A lone cysteine, set in a loop amid aromatic side chains, marks the site on this target, a NusG-like N-terminal domain-containing protein from Roseburia intestinalis. The binder is a nanobody, and numbering runs sequentially along each chain rather than by an antibody scheme.

Target: MEQSLVWYPVQSNEERAYIVKNKWQLKKFNRIFGCEAFIYPALYVNFFGEFTPVDIKSISSYEKLGYKIIKL

Starting nanobody: QVQLVESGGGLVQPGGSLRLSCAASGSLVSEKNMGWYRQAPGKQRELVAHIIISGLTGYADSVKGRFTISRDNAKNTVYLQMNSLKPEDTAVYYCNEFRYVWRDGRYRPEPNEDSWGQGTQVTVSS

Folding the sequences together gives this model.
Amino acid sequence: MEQSLVWYPVQSNEERAYIVKNKWQLKKFNRIFGCEAFIYPALYVNFFGEFTPVDIKSISSYEKLGYKIIKL
Amino acid sequence: QVQLVESGGGLVQPGGSLRLSCAASGSLVSEKNMGWYRQAPGKQRELVAHIIISGLTGYADSVKGRFTISRDNAKNTVYLQMNSLKPEDTAVYYCNEFRYVWRDGRYRPEPNEDSWGQGTQVTVSS
């Protein structure tokens, strides 16, 4: 089967960010999402269907933008 | 080896409904992020709905409010309920698992290129 291009649509109405402070929270994050993330401590921001690890100090900034902040 | 078999497509009038099924073997749908994709002639395959391991769902804006993804872990099957169908929904529909891959400073969802099935044709025409 030939490879094809795949588009990932924007998921605009349930933007969430996940607090990952330590290796146990990272393990839980990876299990929940089927992800192989390796960066902690970080805030994992789910935006347009992708996770971007950002500085955990950014929590209040994302709350002000309307993100739901999730503690694992 | 993961095998995915799509079914439930057909010819339907605008405004009608169809329920697609994705029967999986070689992996458990309860342990994977799963997505429904579609490809219209001459267009690229696009993700229309997904359900992640935790059960959270997401939808492309073009189908939001009309399509519902779900799964039945006991049957190892993922469903796409399609309501209020429109001619622009005409496409071959595929299911696939996906995983997040570290690329360009972020974890991006990528489907398993080795597990695409044959798909199921949905045609919406009056």

Every structure and outcome here is computed, and none is measured. At the start, the binder's Tyr100 and Tyr107 lie against that cysteine, Cys35, while its Arg106 and Arg108 form salt bridges with target Glu50. Each round is compared with the running best, initially this design.

## Round 1: Y100L

Problem: What happens when Y100L puts leucine in place of a CDR3 tyrosine?

Solution: The swap is predicted to impair binding and is dropped. Binder Tyr100 rests against target Phe33, Cys35 and Phe51, whereas the variant cannot be placed reliably. Hydrophobic character alone seems insufficient here.

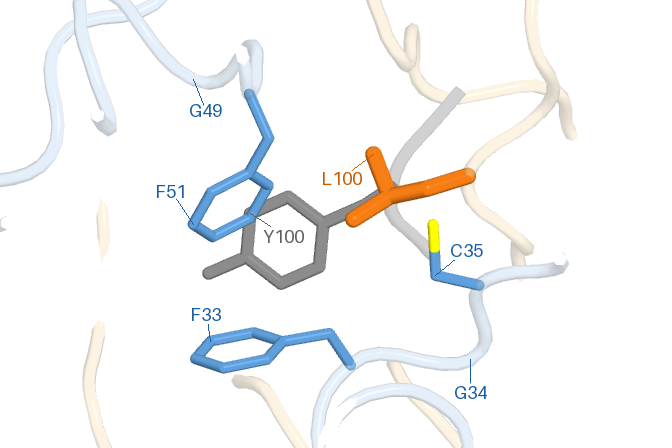
Y100L is shown near target Phe33, Cys35 and Phe51, with the old side chain gray, the new one orange and target residues blue. Only one of the repeated predictions is pictured each time, with dashes for its possible hydrogen bonds; a bond that most other predictions lack is treated as absent in the text.

## Round 2: Y107L

Problem: How does the same exchange fare elsewhere in CDR3, as Y107L?

Solution: Predicted binding is about the same, so tyrosine stays. In a shifted pose, leucine keeps the packing with target Cys35, Tyr44 and Phe51 and the backbone hydrogen bond to Phe51. It loses Ala37, Pro53 and a hydrogen bond to the Phe38 backbone, but reaches Phe29, which may compensate.

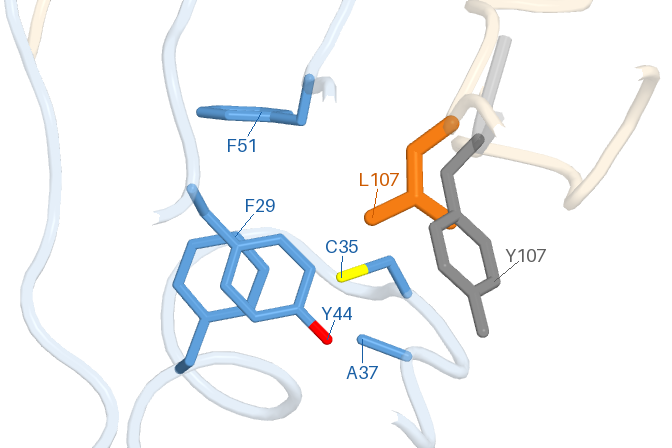
Y107L appears with target Phe29, Cys35, Tyr44 and Phe51, the old binder laid onto the new pose.

## Round 3: I53V

Problem: I53V shortens a CDR2 side chain by one carbon. What follows?

Solution: Modelled binding hardly changes, and the swap is set aside. The pose moves, and valine has no lasting replacement for isoleucine's contact with target Ile32, suggesting that this contact contributes little.

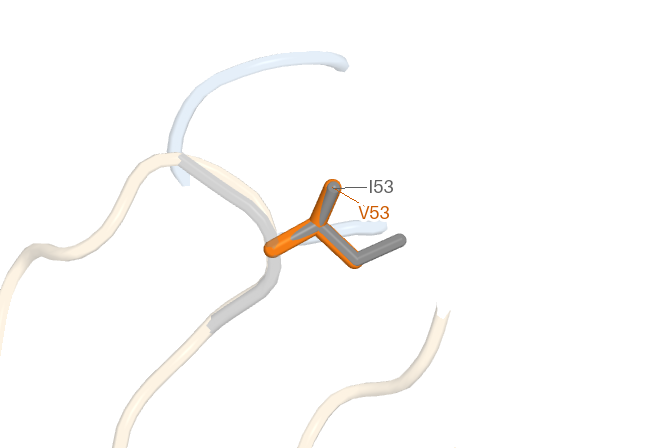
I53V is shown with the old binder laid onto the new pose and no target residue near enough to draw.

## Round 4: G105N

Problem: What comes of adding an amide side chain to CDR3 with G105N?

Solution: Predicted binding stays level, and glycine remains. Either residue only grazes target Thr52 and Pro53, so the amide apparently finds no useful partner.

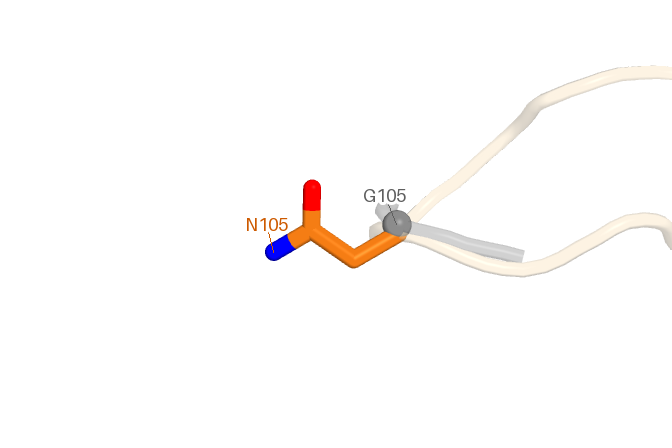
G105N is shown with no target residue within drawing range.

## Round 5: Y59M+Y107F

Problem: Y59M+Y107F replaces tyrosines in CDR2 and CDR3. How does the design respond?

Solution: The pair is predicted to improve binding and becomes the running best. Binder Tyr59 only brushes target Gln11, and methionine holds no steady contact.

As the pose shifts, binder Phe107 trades tyrosine's hydrogen bond to target Phe38 for packing against that residue. It still touches Cys35, Ala37, Tyr44 and Pro53 and keeps the backbone bond to Phe51. A plain ring may suit this largely nonpolar pocket, but neither swap can be credited alone.

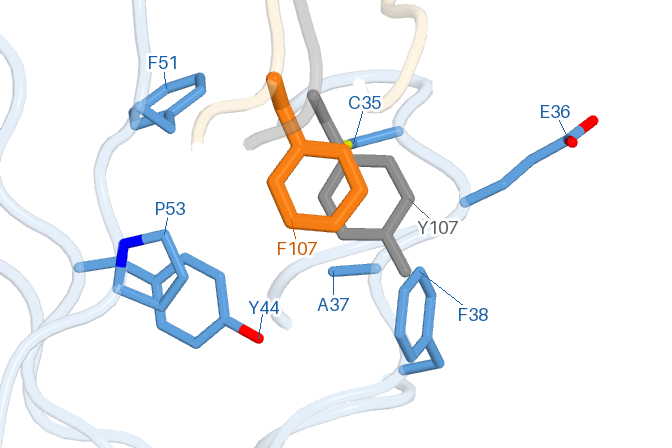
Y107F sits among target Cys35, Ala37, Phe38, Tyr44 and Pro53, with the old binder laid onto the new pose.

## Round 6: Y100K+R108Q

Problem: Y100K+R108Q adds one positive charge to CDR3 and removes another. What is the effect?

Solution: A severe impairment of binding is predicted, and both swaps are discarded. In the running best, Tyr100 lies on target Cys35 and Phe51, and Arg108 pairs with target Glu50. The variant has no dependable pose. Burying a charge, losing the salt bridge or both could be responsible.

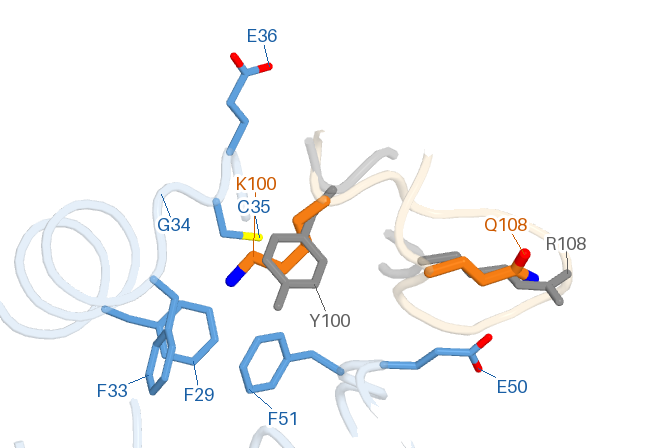
Y100K+R108Q is overlaid on the earlier pose beside target Phe33, Cys35, Glu50 and Phe51.

## Round 7: Y100F+R106Y

Problem: What does Y100F+R106Y do, with aromatic replacements at two CDR3 positions?

Solution: It is predicted to impair binding greatly and is not kept. No trustworthy pose emerges to replace the one where binder Tyr100 meets target Cys35 and Phe51, and binder Arg106 pairs with Glu50 and touches Thr52. The missing hydroxyl and the missing charge are both plausible causes.

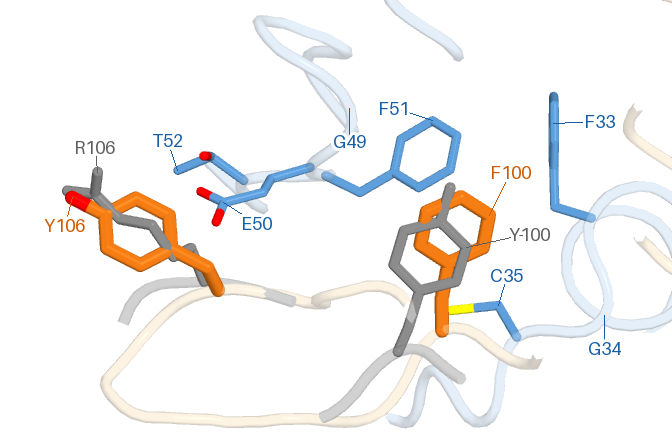
Y100F+R106Y is drawn with target Cys35, Glu50, Phe51 and Thr52.

## Round 8: Y100D

Problem: How does CDR3 respond to the small acidic side chain of Y100D?

Solution: Binding is predicted to be heavily impaired, so Tyr100 stays. The variant's placement is uncertain. Aspartate probably cannot replace a ring against target Cys35 and Phe51, and its charge is costly to remove from water.

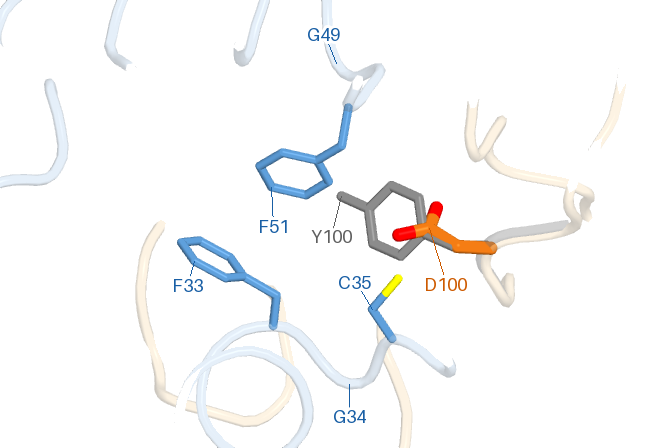
Y100D is laid onto the earlier pose near target Phe33, Cys35 and Phe51.

## Round 9: F107Y+R108N

Problem: F107Y+R108N restores a CDR3 tyrosine and puts asparagine beside it. What results?

Solution: Together they are predicted to impair binding sharply, and neither is retained. Binder Tyr107 regains its hydrogen bond to the target's Phe38 backbone, but binder Asn108 scarcely reaches Glu50, losing arginine's packing and salt bridge. Since the starting design accommodates Tyr107, position 108 is the likelier cause.

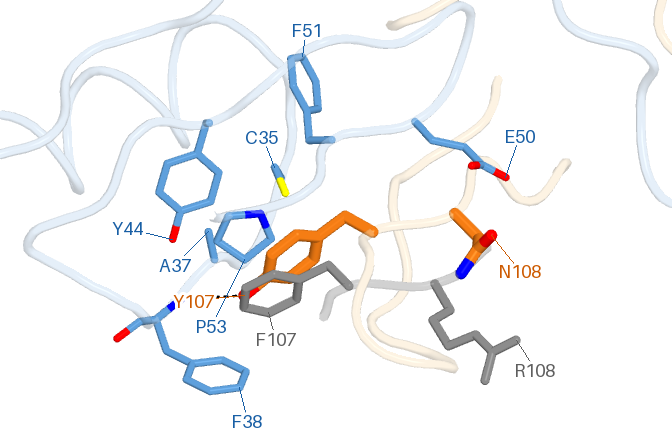
F107Y+R108N is shown against target Phe38, Tyr44, Glu50 and Phe51.

## Round 10: I53L+P109I

Problem: I53L+P109I reshapes a CDR2 side chain and replaces a CDR3 proline. How does it compare?

Solution: Improved binding is predicted, and both swaps carry forward. Position 53 stays at the fringe, near target Arg31 and Gly34. Binder Ile109 keeps proline's packing on target Gly49 and Glu50 and adds a backbone hydrogen bond to Glu50.

The pose shifts, and binder Tyr100 gains a hydrogen bond to the Gly49 backbone. Unlike proline, isoleucine has a backbone NH to donate, which may explain the gain, although P109I is not tested alone.

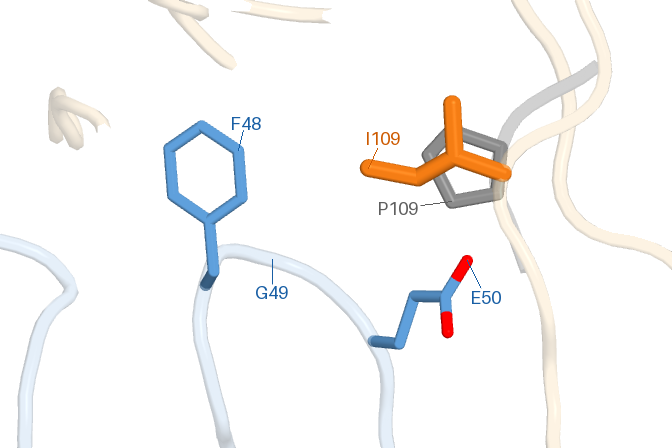
P109I lies beside target Phe48, Gly49 and Glu50.

## Round 11: L56G+G58A

Problem: What happens when L56G+G58A removes one CDR2 side chain and adds a methyl group nearby?

Solution: Computed binding is essentially unchanged, and the running best stands. Binder Leu56's contacts with target Asn13 and Phe33 vanish. Where binder Gly58 skims Glu14 and Phe48, alanine meets target Trp7 in a shifted pose. Elsewhere, binder Leu47 gains target Leu5 while Tyr100 loses its bond to Gly49, so gains and losses may cancel.

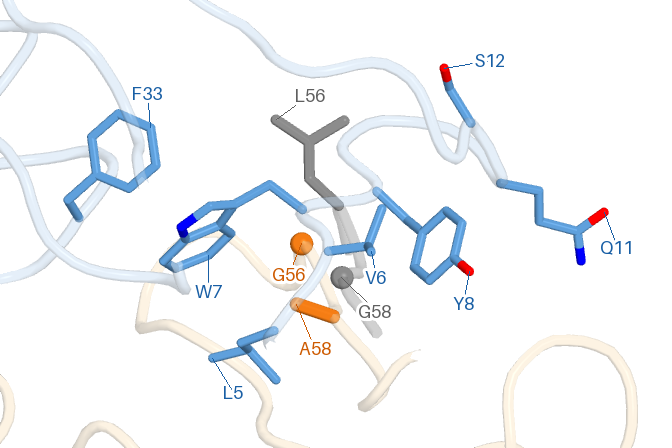
L56G+G58A is drawn with target Leu5, Trp7, Gln11 and Phe33.

## Round 12: W102I+R108K

Problem: W102I+R108K shrinks two CDR3 side chains while preserving charge. How does it fare?

Solution: The pair is predicted to impair binding severely and is rejected. Binder Trp102 covers target Phe38, Ile39 and Pro53, and binder Arg108 pairs with Glu50, but the variant finds no convincing pose. Isoleucine may cover too little, or lysine may poorly mimic arginine's flat guanidinium group.

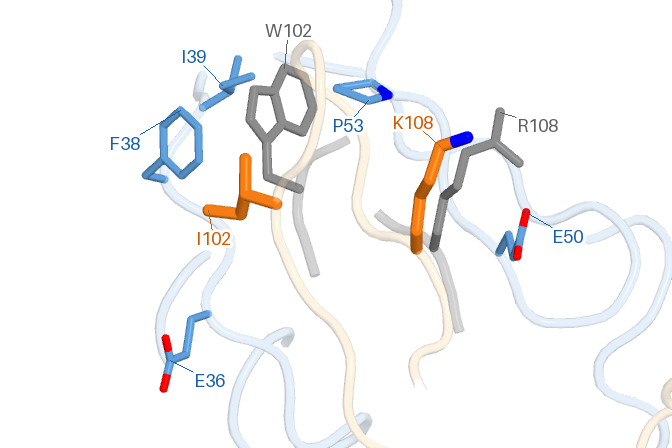
W102I+R108K is superimposed on the earlier pose with target Phe38, Ile39, Glu50 and Pro53.

## Round 13: L56R+R108Y

Problem: What follows when L56R+R108Y adds an arginine to CDR2 and takes one from CDR3?

Solution: Predicted binding is greatly impaired, leaving the running best in place. The variant cannot be positioned with confidence. Tyrosine cannot reproduce the salt bridge to target Glu50, and arginine may fit badly where binder Leu56 meets target Asn13 and Phe33.

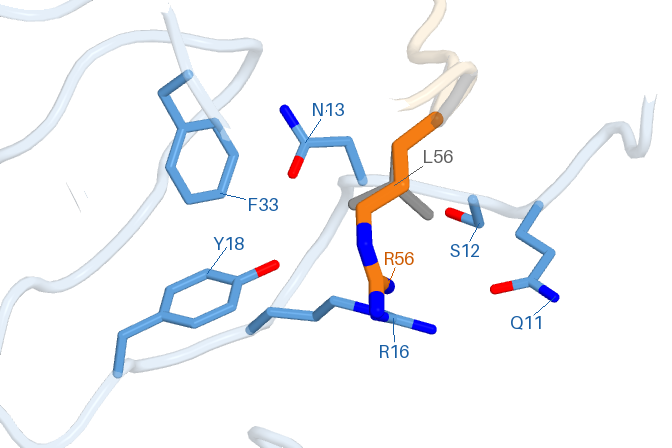
L56R is laid onto the earlier pose near target Gln11, Asn13, Arg16 and Phe33.

## Round 14: R108D

Problem: R108D reverses a single CDR3 charge. What is the outcome?

Solution: This swap is predicted to impair binding strongly and is dropped. No reliable pose remains. Aspartate would face target Glu50 with a like charge, probably turning attraction into repulsion. The result isolates position 108, though it cannot separate losing arginine from gaining an acid.

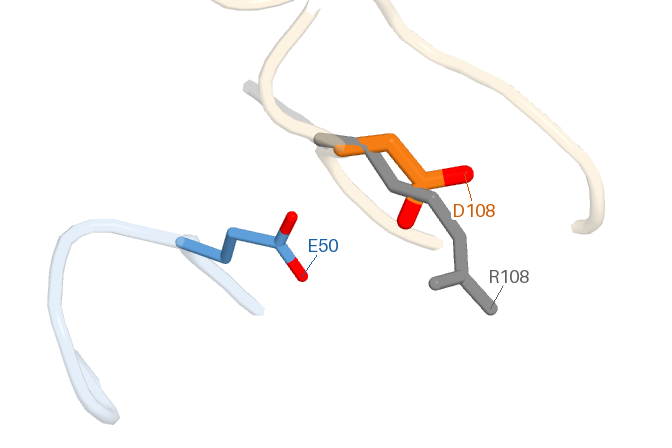
R108D is overlaid on the earlier pose next to target Glu50.

## Round 15: Y100R

Problem: How does a long, basic side chain perform in CDR3 with Y100R?

Solution: It is predicted to impair binding by a wide margin, so tyrosine remains. Arginine still packs against target Phe33, Cys35 and Phe51, keeps the hydrogen bond to the Gly49 backbone and adds one to that of Phe33. These contacts do not explain the loss, though burying a charge might.

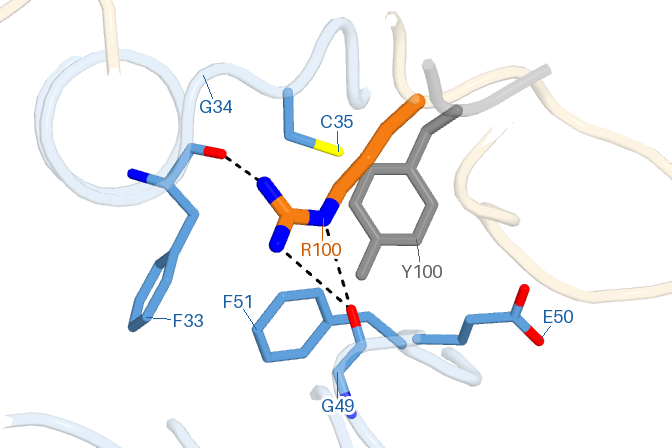
Y100R appears among target Phe33, Cys35, Gly49 and Phe51.

## Round 16: N33K+F107L

Problem: N33K+F107L puts lysine in CDR1 and leucine in CDR3. What changes?

Solution: The prediction is that binding is probably impaired, and the pair is left behind. Binder Lys33 loses asparagine's hydrogen bond to the backbone of target Phe33. Binder Leu107 gives up target Ala37, Phe38 and Pro53 for packing on Phe29 and Phe51, while binder Trp102 picks up Ala37 and Tyr44. Leucine roughly matches tyrosine in round 2, but here it replaces phenylalanine, so either swap could contribute.

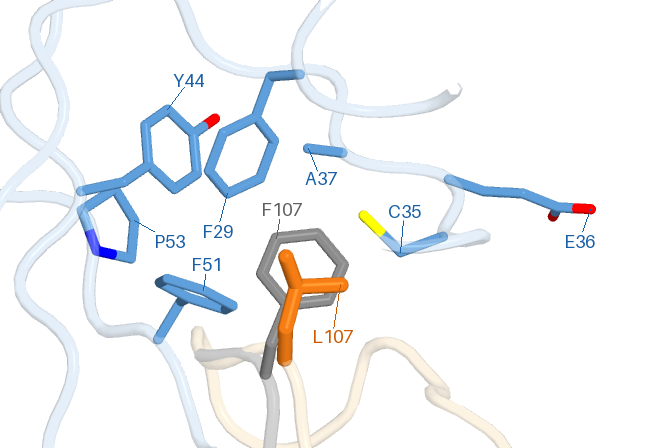
F107L is shown with target Phe29, Cys35, Ala37, Tyr44 and Phe51.

## Round 17: S54T

Problem: What does one extra methyl group in CDR2 do in S54T?

Solution: The swap is predicted to improve binding and joins the running best. Serine hardly reaches target Ile32, whereas threonine packs against it. The methyl plausibly supplies nonpolar contact with this helix residue while the hydroxyl is preserved.

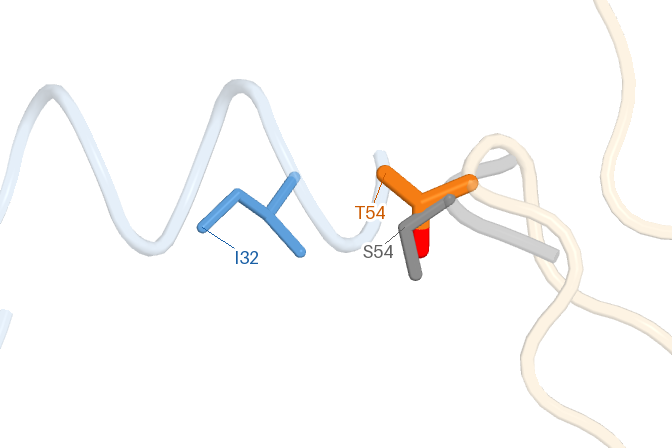
S54T is drawn beside target Ile32.

## Round 18: W102F

Problem: W102F gives CDR3 a smaller aromatic side chain. How does the design respond?

Solution: Binding is predicted to improve, and the swap is kept. Phenylalanine retains target Phe38 and Ile39 but lets go of Pro53. In the binder's CDR2, Thr54 gains a hydrogen bond to the target's Ile32 backbone, Leu56 gains target Phe33, and Thr57 loses target Val10. The smaller ring may let the nanobody settle better as a whole.

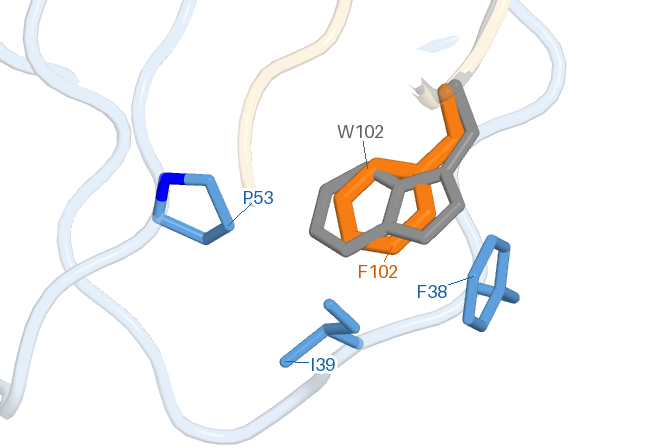
W102F is shown with target Phe38, Ile39 and Pro53.

## What the target wants

The overall best design carries I53L+S54T+Y59M+W102F+Y107F+P109I. It has a confidently modelled interface and is predicted to bind far better than the start.

Final nanobody: QVQLVESGGGLVQPGGSLRLSCAASGSLVSEKNMGWYRQAPGKQRELVAHIILTGLTGMADSVKGRFTISRDNAKNTVYLQMNSLKPEDTAVYYCNEFRYVFRDGRFRIEPNEDSWGQGTQVTVSS

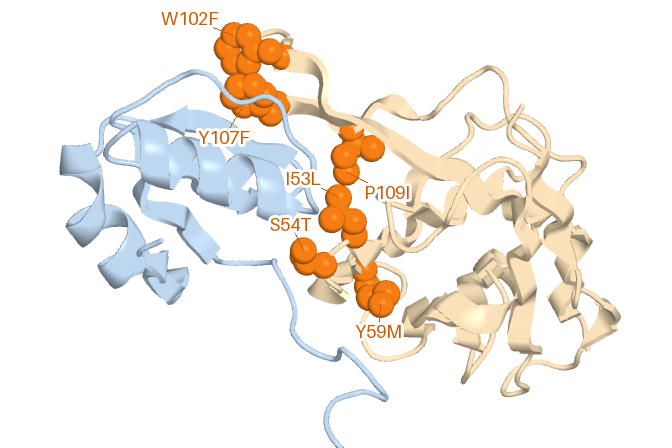
The whole final complex shows the target in pale blue and the binder in pale orange, with side chains that differ from the start as orange spheres.

The predictions favor an interface carried by CDR3. Tyrosine at binder position 100 covers target Phe33, Cys35 and Phe51 while hydrogen bonding to Gly49. Phenylalanine suits position 102, against target Phe38 and Ile39, and fits the more tolerant position 107, between Cys35, Tyr44 and Pro53. Arginine is favored at 108, beside target Glu50, although the final model shows packing there rather than a salt bridge. At 109, a nonpolar residue with a free backbone NH appears useful.

Around this core, the predictions favor binder Thr54 against target Ile32 and, less certainly, keeping binder Asn33 and Arg106. Binder positions 53 and 105 seem to matter little. They argue against leucine or a charge at 100 and an acid at 108, and every paired swap that removes Arg108 is also predicted to impair binding greatly.